Researcher: What surface does this nanobody cover on the mercuric ion binding protein from Acetobacteraceae?

Modeller: A patch of helices and adjoining loops. Structures and binding changes here all come from a model's predictions, not measurements.

Researcher: The target sequence is MKPITRLAAALGLVLATGTMASAAEQMATLEVQNVSCVTCAPIVKRTLTRVPGVSRVAVTEGNGTATATVTFDTAKADVAALVQATTNAGFPSRAVQ

The starting binder is QVQLVESGGGLVQAGGSLRLSCAASGSISGAWAVGWYRQAPGKQRELVAVILNRGIILYADSVEGRSTISSDNAKNTVYLQLSSLKPEDTAVYYCNAAYRPYGNGRGSPSYWGQGTQVTVSS

A model of the two together, with the target as the first chain:
């Protein structure tokens, strides 16, 4: 589990610095379906990249699927929003774990 | 089989506008995704804009706010309007239409045009 805060020197001010810790980034891995065309992976990547709070997207294709690794700001996005974005674009997905 | 022919490219001054056209030899209303990609010298081909069959339109960050993609299914034509052009928009622009003959399975055919050159001078 990654620490939510990067402000170790400010632990004595946790109540105030705790609000700043809400900007922590996390990584999610999605298994994405319907990735079966030569242009599909770039479309999935753009779909995820434009979700507010997403800073990095990597897409690796498989046999008709893709694995998307997404780095995002937990204050602005969550895994459900990522899954909804790809699903609305025609690429159903789920979190892998 | 679908053939795609791009037109409307050319030399334009920075800040100018161009309208690119992609004429298809067959129906594009059945395409799952129809869109524009570009390739600058020494770079990989990148997405510019795409229309998905659910009506979702996506733009690359580099052209969002400066481009509009549209289609005229009666004419089997897809358009890309580019405005506020910059030298970094210089590239060969390609049209692509992708289909889903087996749903989310294998063998989803797609077709590329030969490309149209856009050159933006400063």
């Amino acid at each position: 589990m990654k620490p939510i805060t990067r402000l170790a020197a400010a632990l004595g001010l946790v109540l105030a610095t705790g609000t700043m810790a809400s900007a922590a980034e996390q990584m999610a891995t999605l298994e994405v379906q319907n990735v079966s065309c030569v242009t599909c992976a770039p479309i999935v990547k753009r779909t995820l990249t434009r979700v507010p709070g997403v800073s990095r997207v990597a897409v690796t294709e498989g046999n008709g699927t893709a694995t998307a690794t997404v780095t995002f700001d937990t204050a602005k996005a969550d895994v459900a929003a990522l899954v909804q974005a790809t699903t609305n674009a025609g690429f159903p997905s789920r979190a892998v774990q | 089989q679908v053939q795609l022919v791009e037109s409307g490219g050319g030399l334009v001054q920075a800040g100018g506008s161009l309208r690119l056209s992609c004429a298809a030899s067959g129906s594009i209303s059945g395409a799952w995704a129809v869109g524009w990609y570009r390739q600058a010298p020494g770079k990989q081909r990148e997405l510019v804009a795409v229309i998905l069959n659910r009506g979702i339109i996506l733009y690359a960050d580099s052209v969002e706010g400066r481009s509009t993609i549209s289609s005229d299914n009666a004419k089997n034509t897809v358009y890309l309007q580019l405005s506020s052009l910059k030298p970094e928009d210089t590239a060969v622009y390609y049209c692509n239409a992708a289909y889903r003959p087996y749903g989310n399975g294998r063998g989803s055919p797609s077709y590329w045009g030969q490309g149209t050159q856009v050159t933006v001078s400063s």

Numbering runs sequentially along each chain, without an antibody scheme. Each trial mutates the template, the best binder so far. Does the L52I/R100S variant hold the target as well as the start?

Modeller: No, its predicted hold is far weaker. In CDR2, isoleucine keeps leucine's contacts with target I43 and A89, while CDR3 position 100 has no steady contact either way. The contacts don't explain the drop.

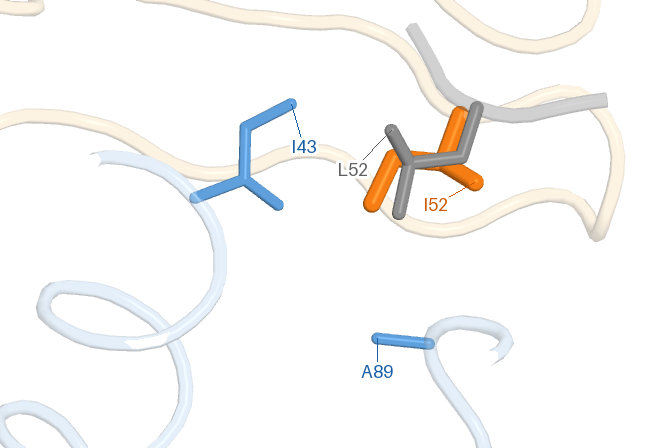
L52I beside target I43 and A89, with the old side chain gray, the new orange and target residues blue. Dashes in these pictures mark polar contacts in a single prediction; a bond that most other predictions lack is treated as absent in the text.

Researcher: If we make L58V/R100Y, do we lose affinity?

Modeller: Yes, predicted affinity falls sharply. L58 in CDR2 lies against target R46 and R50, whose long side chains offer greasy stems. The shorter valine reaches only R46, which may contribute. Y100 makes no lasting contact.

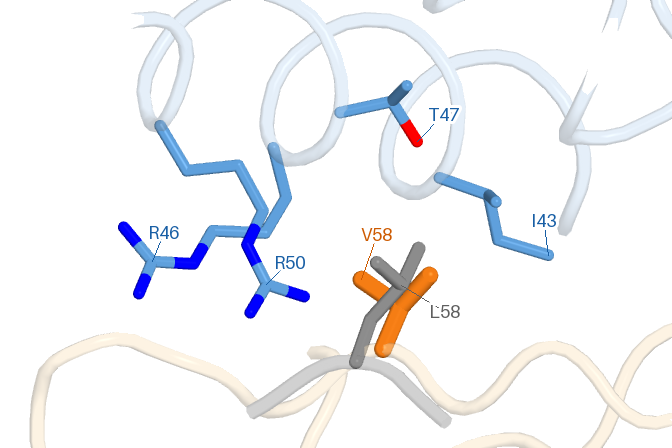
L58V with target I43, R46, T47 and R50.

Researcher: What does N53R/A98V do to binding?

Modeller: Improvement, as predicted, making this the template. V98 in CDR3 meets target C37 as alanine did, perhaps more snugly, though binder S108 loses its packing there. Position 53 in CDR2 has no steady partner before or after. Neither mutation can take sole credit.

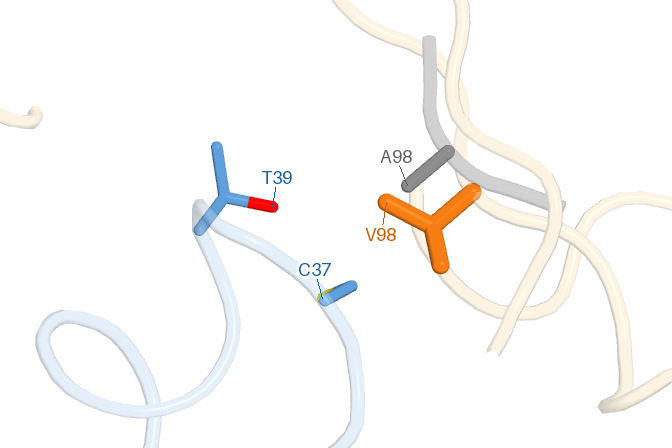
A98V with target C37 and T39.

Researcher: Is I56R/R106L worse at binding than that template?

Modeller: Yes, far worse in the model. I56 in CDR2 rests on target N88, whereas arginine only grazes T47, N88 and A89. L106 in CDR3 brushes target S36. Either mutation could be responsible.

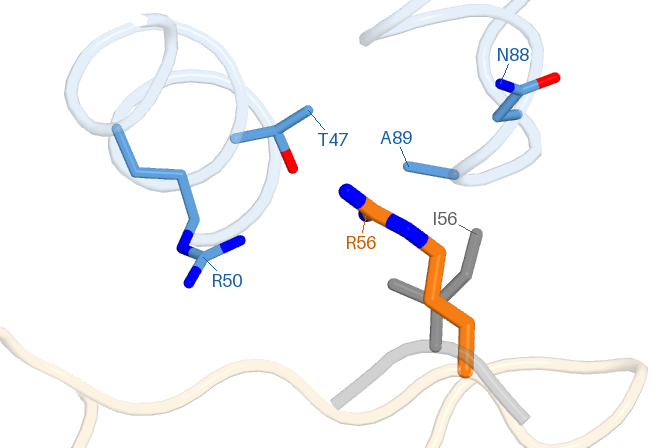
I56R with target T47, R50, N88 and A89.

Researcher: With W32F/I56R, would binding get stronger?

Modeller: No, it is expected to stay about the same, so the template stands. In CDR1, W32 lies on target N34, while phenylalanine settles on G90 and F91. R56 trades target N88 for A89, so arginine can be accommodated there, at least alongside F32.

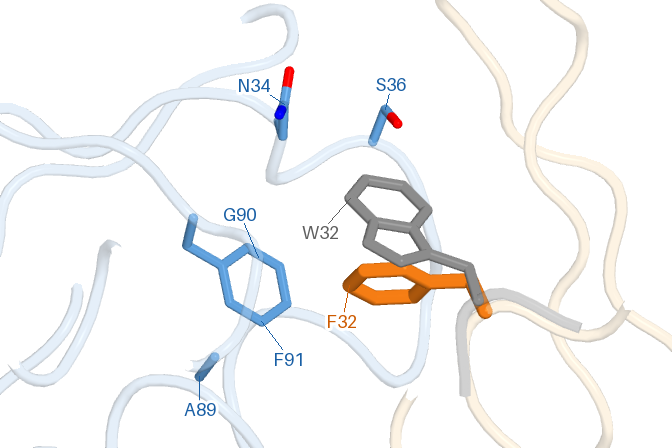
W32F with target N34, S36, A89, G90 and F91.

Researcher: Does W32T/L58H hold on as well as the template?

Modeller: No, far less well, the model predicts. T32 hydrogen-bonds to target S36, and H58 leaves target R46, T47 and R50 for I43 and A89. The binder shifts, pulling its L47, V50 and L52 off target R46 and I43. New polar contacts apparently cannot replace that packing.

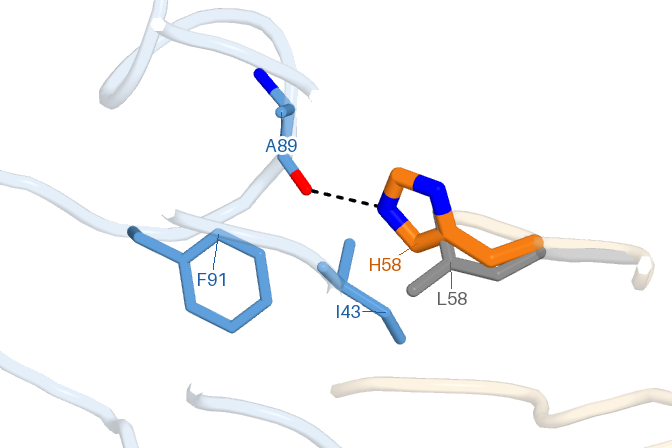
L58H with target I43, A89 and F91, the old binder overlaid on the new pose.

Researcher: Do we lose affinity with W32F/G107R?

Modeller: No, we gain predicted affinity, and this becomes the template. F32 again swaps target N34 for G90 and F91, where an aromatic neighbour should suit its ring. R107 in CDR3 only skims target S36, as glycine did. The contacts point toward F32, but it is never tested alone.

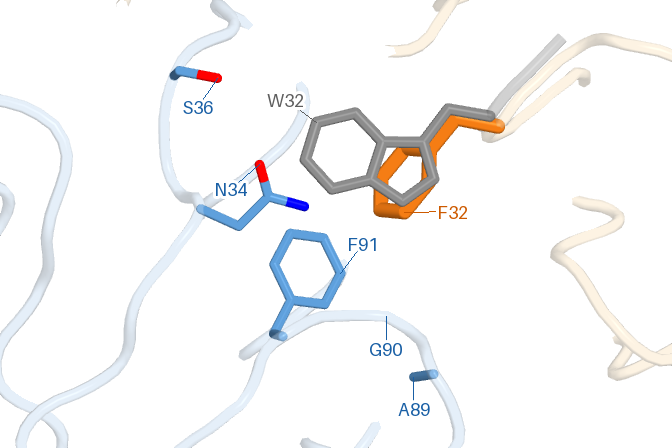
W32F with target N34, S36, A89, G90 and F91.

Researcher: How would you sum up F32L/L58T?

Modeller: A steep predicted decline. L32 loses the ring's contacts with target G90 and F91, and T58 keeps R46 but gives up T47 and R50. Binder E64 gains a salt bridge to target R50, seemingly too little to offset the lost packing.

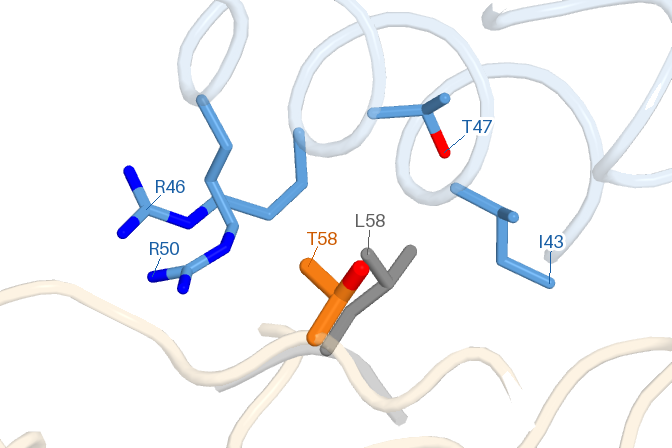
L58T with target I43, R46, T47 and R50.

Researcher: Is L58F/Y59E a worse binder than the template?

Modeller: Yes, predicted to be far worse. In the template, L58 covers target R46, T47 and R50, and its neighbour Y59 hydrogen-bonds to R46 through its backbone. The variant has no reliable placement, so its contacts can't be interpreted.

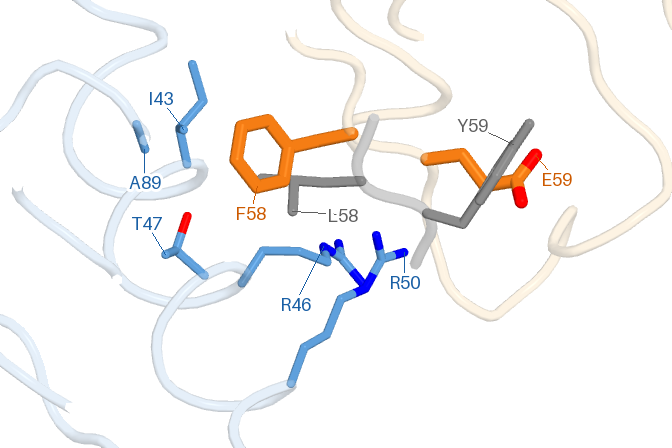
L58F and Y59E with target I43, R46, T47, R50 and A89.

Researcher: Would I57G/S108K strengthen binding?

Modeller: No, computed binding is about level, and the template stays. G57 in CDR2 gives up only a glancing contact with target R50. K108 in CDR3 keeps serine's hydrogen bonds to target S36, adds bonding to N34 and lies against C37, without evident net benefit.

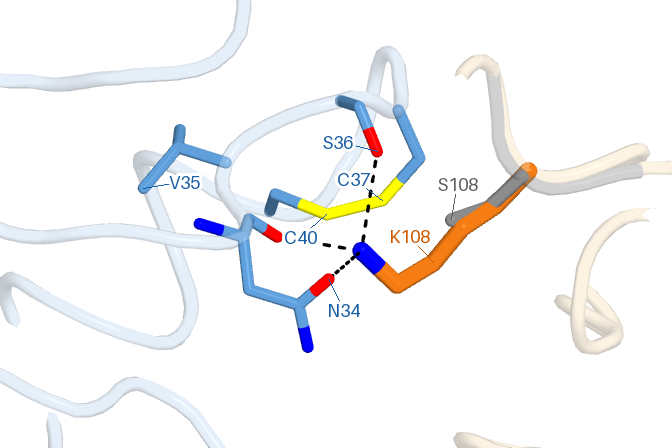
S108K with target N34, V35, S36, C37 and C40.

Researcher: Does R53V/L58Q keep the template's hold?

Modeller: No, the modelled hold is much weaker. Position 53 merely skirts the target around N88 and G90 either way. Q58 keeps target R46 and T47, even hydrogen-bonding to T47, but loses R50. A polar amide may be a poor substitute for leucine here.

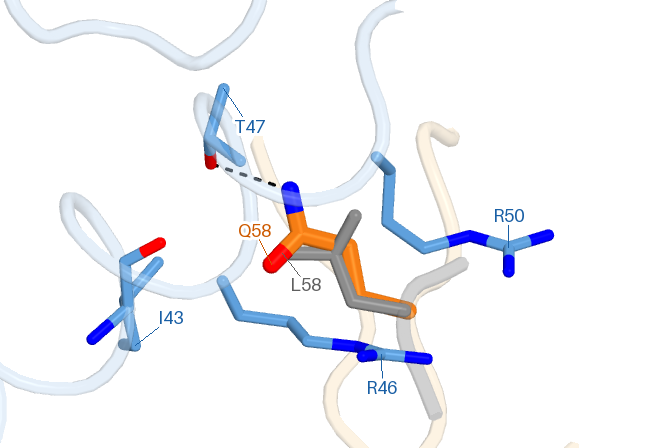
L58Q with target I43, R46, T47 and R50.

Researcher: Does I57T/P101D cost affinity?

Modeller: No, predicted affinity is kept, and so is the template. T57 grazes target R50 as isoleucine did, and CDR3 position 101 has no steady partner either way. Both seem peripheral.

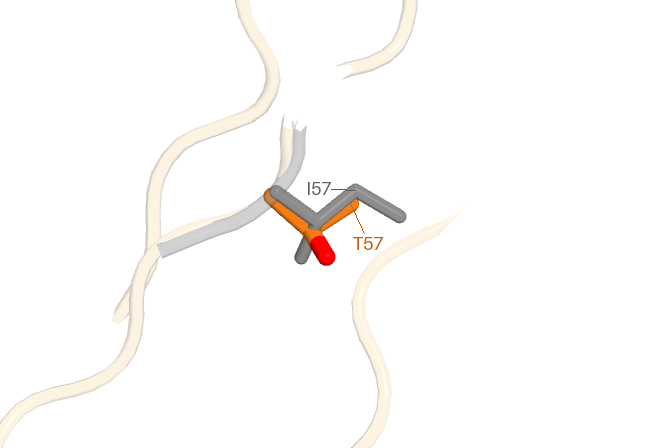
I57T, with no target residue close enough to draw.

Researcher: What is the consequence of L58F/R107I, briefly?

Modeller: A large decline in predicted binding. F58 touches target R46, T47 and R50 just as leucine did, and position 107 still only brushes S36. The contacts don't account for it, though a rigid ring might fit less well.

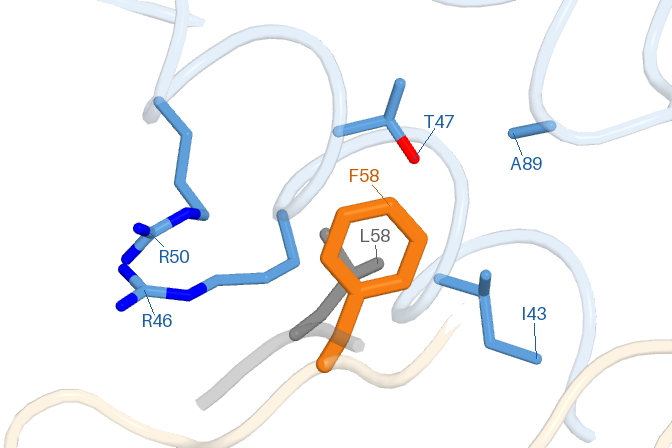
L58F with target I43, R46, T47, R50 and A89.

Researcher: Does R54N/R106G bind worse than the template?

Modeller: No, they're comparable in the prediction, so it isn't adopted. In CDR2, N54 turns a faint contact with target N88 into a hydrogen bond to its backbone, while position 106 still skims S36. Binder P101 gains contacts with target N34 and S36, but binder N96 and S108 lose hydrogen bonds to T39 and S36. These changes may cancel.

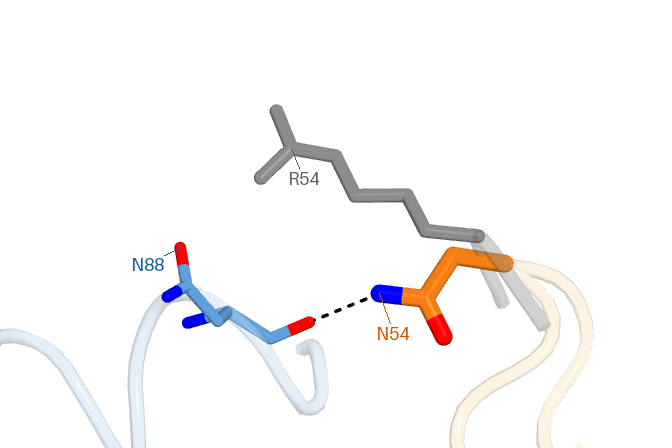
R54N with target N88.

Researcher: If the binder carried L58F/S108Q, would binding get stronger?

Modeller: No, it is predicted to weaken greatly. F58 again keeps leucine's partners. Q108 retains the backbone bond to target S36 but loses the side-chain one. L58F has now fared badly with different companions, casting suspicion on the ring.

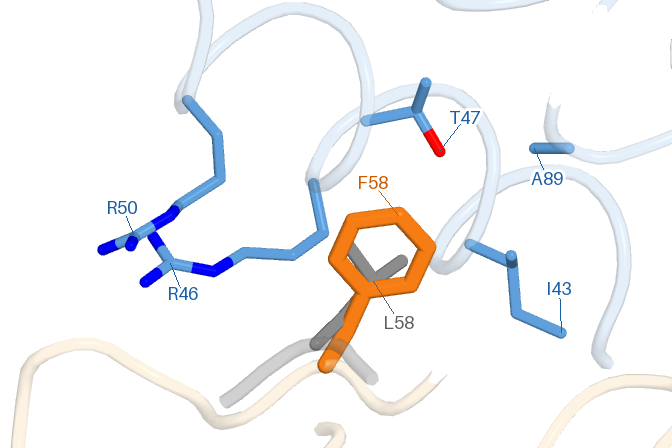
L58F with target I43, R46, T47, R50 and A89.

Researcher: Does I57E/Y59Q hold on as well as before?

Modeller: Yes, about as well in the model, leaving the template in place. E57 gains a hydrogen bond to target R50, and Q59 keeps tyrosine's to R46. Both use the binder's backbone, which may be why these side chains can vary.

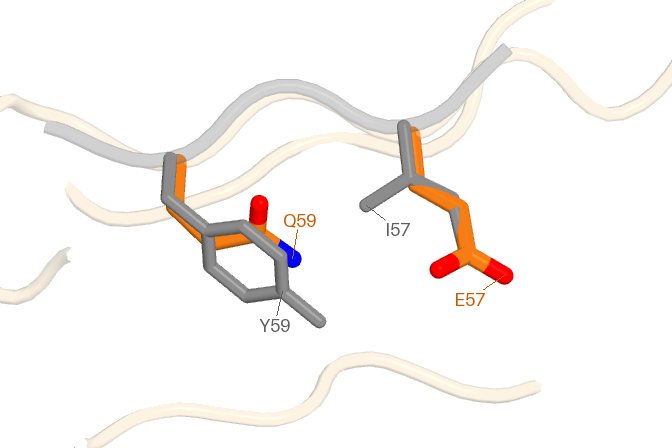
Y59Q and I57E, with no target residue near enough to show.

Researcher: If we make R106D/S108R, does affinity drop?

Modeller: No, computed affinity holds, and the template is unchanged. Position 106 only grazes target S36 with either charge. R108 keeps the backbone bond to S36 and exchanges serine's side-chain bond for bonds to the backbone of target N34 and G90, apparently an even trade.

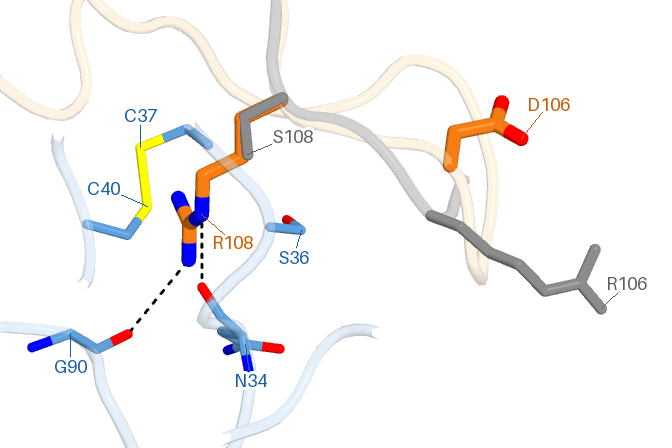
S108R and R106D with target N34, S36, C37, C40 and G90.

Researcher: A verdict on R53Q/S108F?

Modeller: Improvement, by prediction, so it becomes the template. Q53 nestles against target A89 and G90, where arginine only skirted the surface. F108 loses serine's side-chain bond but keeps the backbone bond to target S36 and lays its ring on N34 and S36. Closer packing at either site could explain the gain.

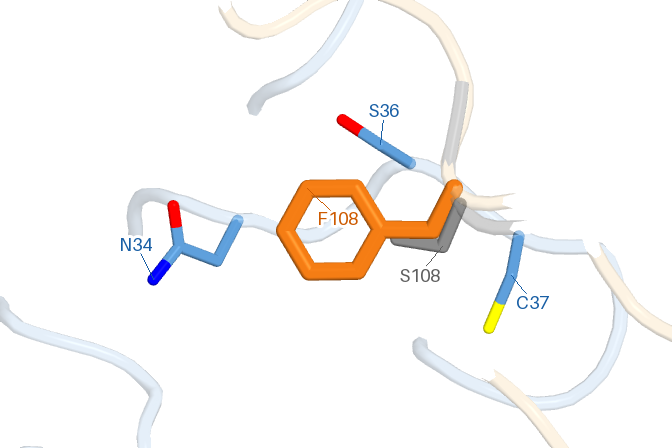
S108F with target N34, S36 and C37.

Researcher: Is L58P/F108L worse than that template?

Modeller: Yes, far worse as modelled. P58 only brushes target T47, and binder D61 and E64 lose their salt bridges to target R46, perhaps because proline distorts the strand. L108 keeps the backbone bond to target S36 but loses the ring's packing.

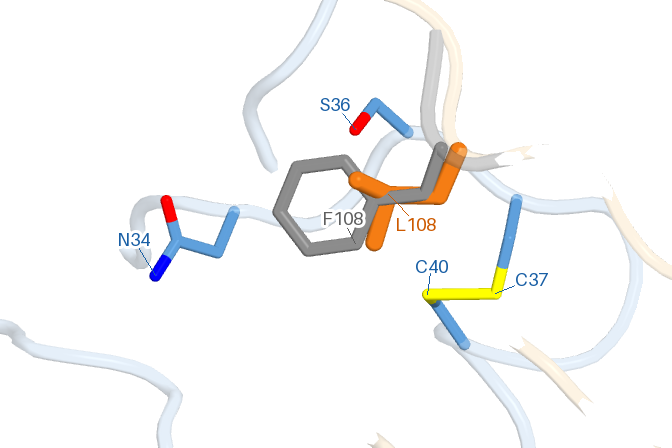
F108L with target N34, S36, C37 and C40.

Researcher: Which design is best overall?

Modeller: The one carrying W32F/N53Q/A98V/G107R/S108F, predicted to bind far better than the start, with a confidently modelled interface.

Its sequence is QVQLVESGGGLVQAGGSLRLSCAASGSISGAFAVGWYRQAPGKQRELVAVILQRGIILYADSVEGRSTISSDNAKNTVYLQLSSLKPEDTAVYYCNAVYRPYGNGRRFPSYWGQGTQVTVSS

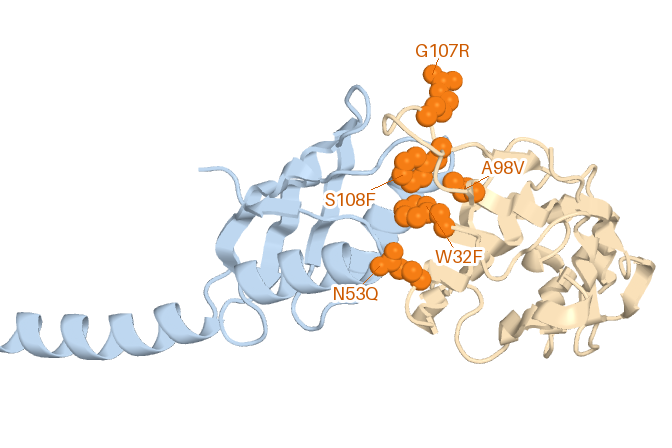
The final complex, target pale blue and binder pale orange, with side chains that differ from the start as orange spheres.

Researcher: What does this target want from a binder?

Modeller: The predictions favor well-fitted packing, above all leucine at binder position 58, against target R46, T47 and R50. Every variant replacing it falls sharply, though each carries a second mutation. Nearby, the best design keeps nonpolar V50 and L52 on target I43, and I56 on N88. Binder L47, the Y59 backbone and acidic D61 and E64 surround target R46, while framework Y37 and W112, with N96 in CDR3, meet target T39.

At the target's loops, the predictions favor aromatic F32 on G90 and F91, Q53 on A89 and G90, compact V98 on C37, and F108 on N34 and S36 with its backbone bond intact, all gained in pairs of mutations. Binder positions 54, 57 and 101 look more forgiving. The predictions argue against shorter, polar, aromatic or proline replacements at 58, against giving up the ring at 32, and against counting on extra hydrogen bonds or salt bridges to repay lost packing.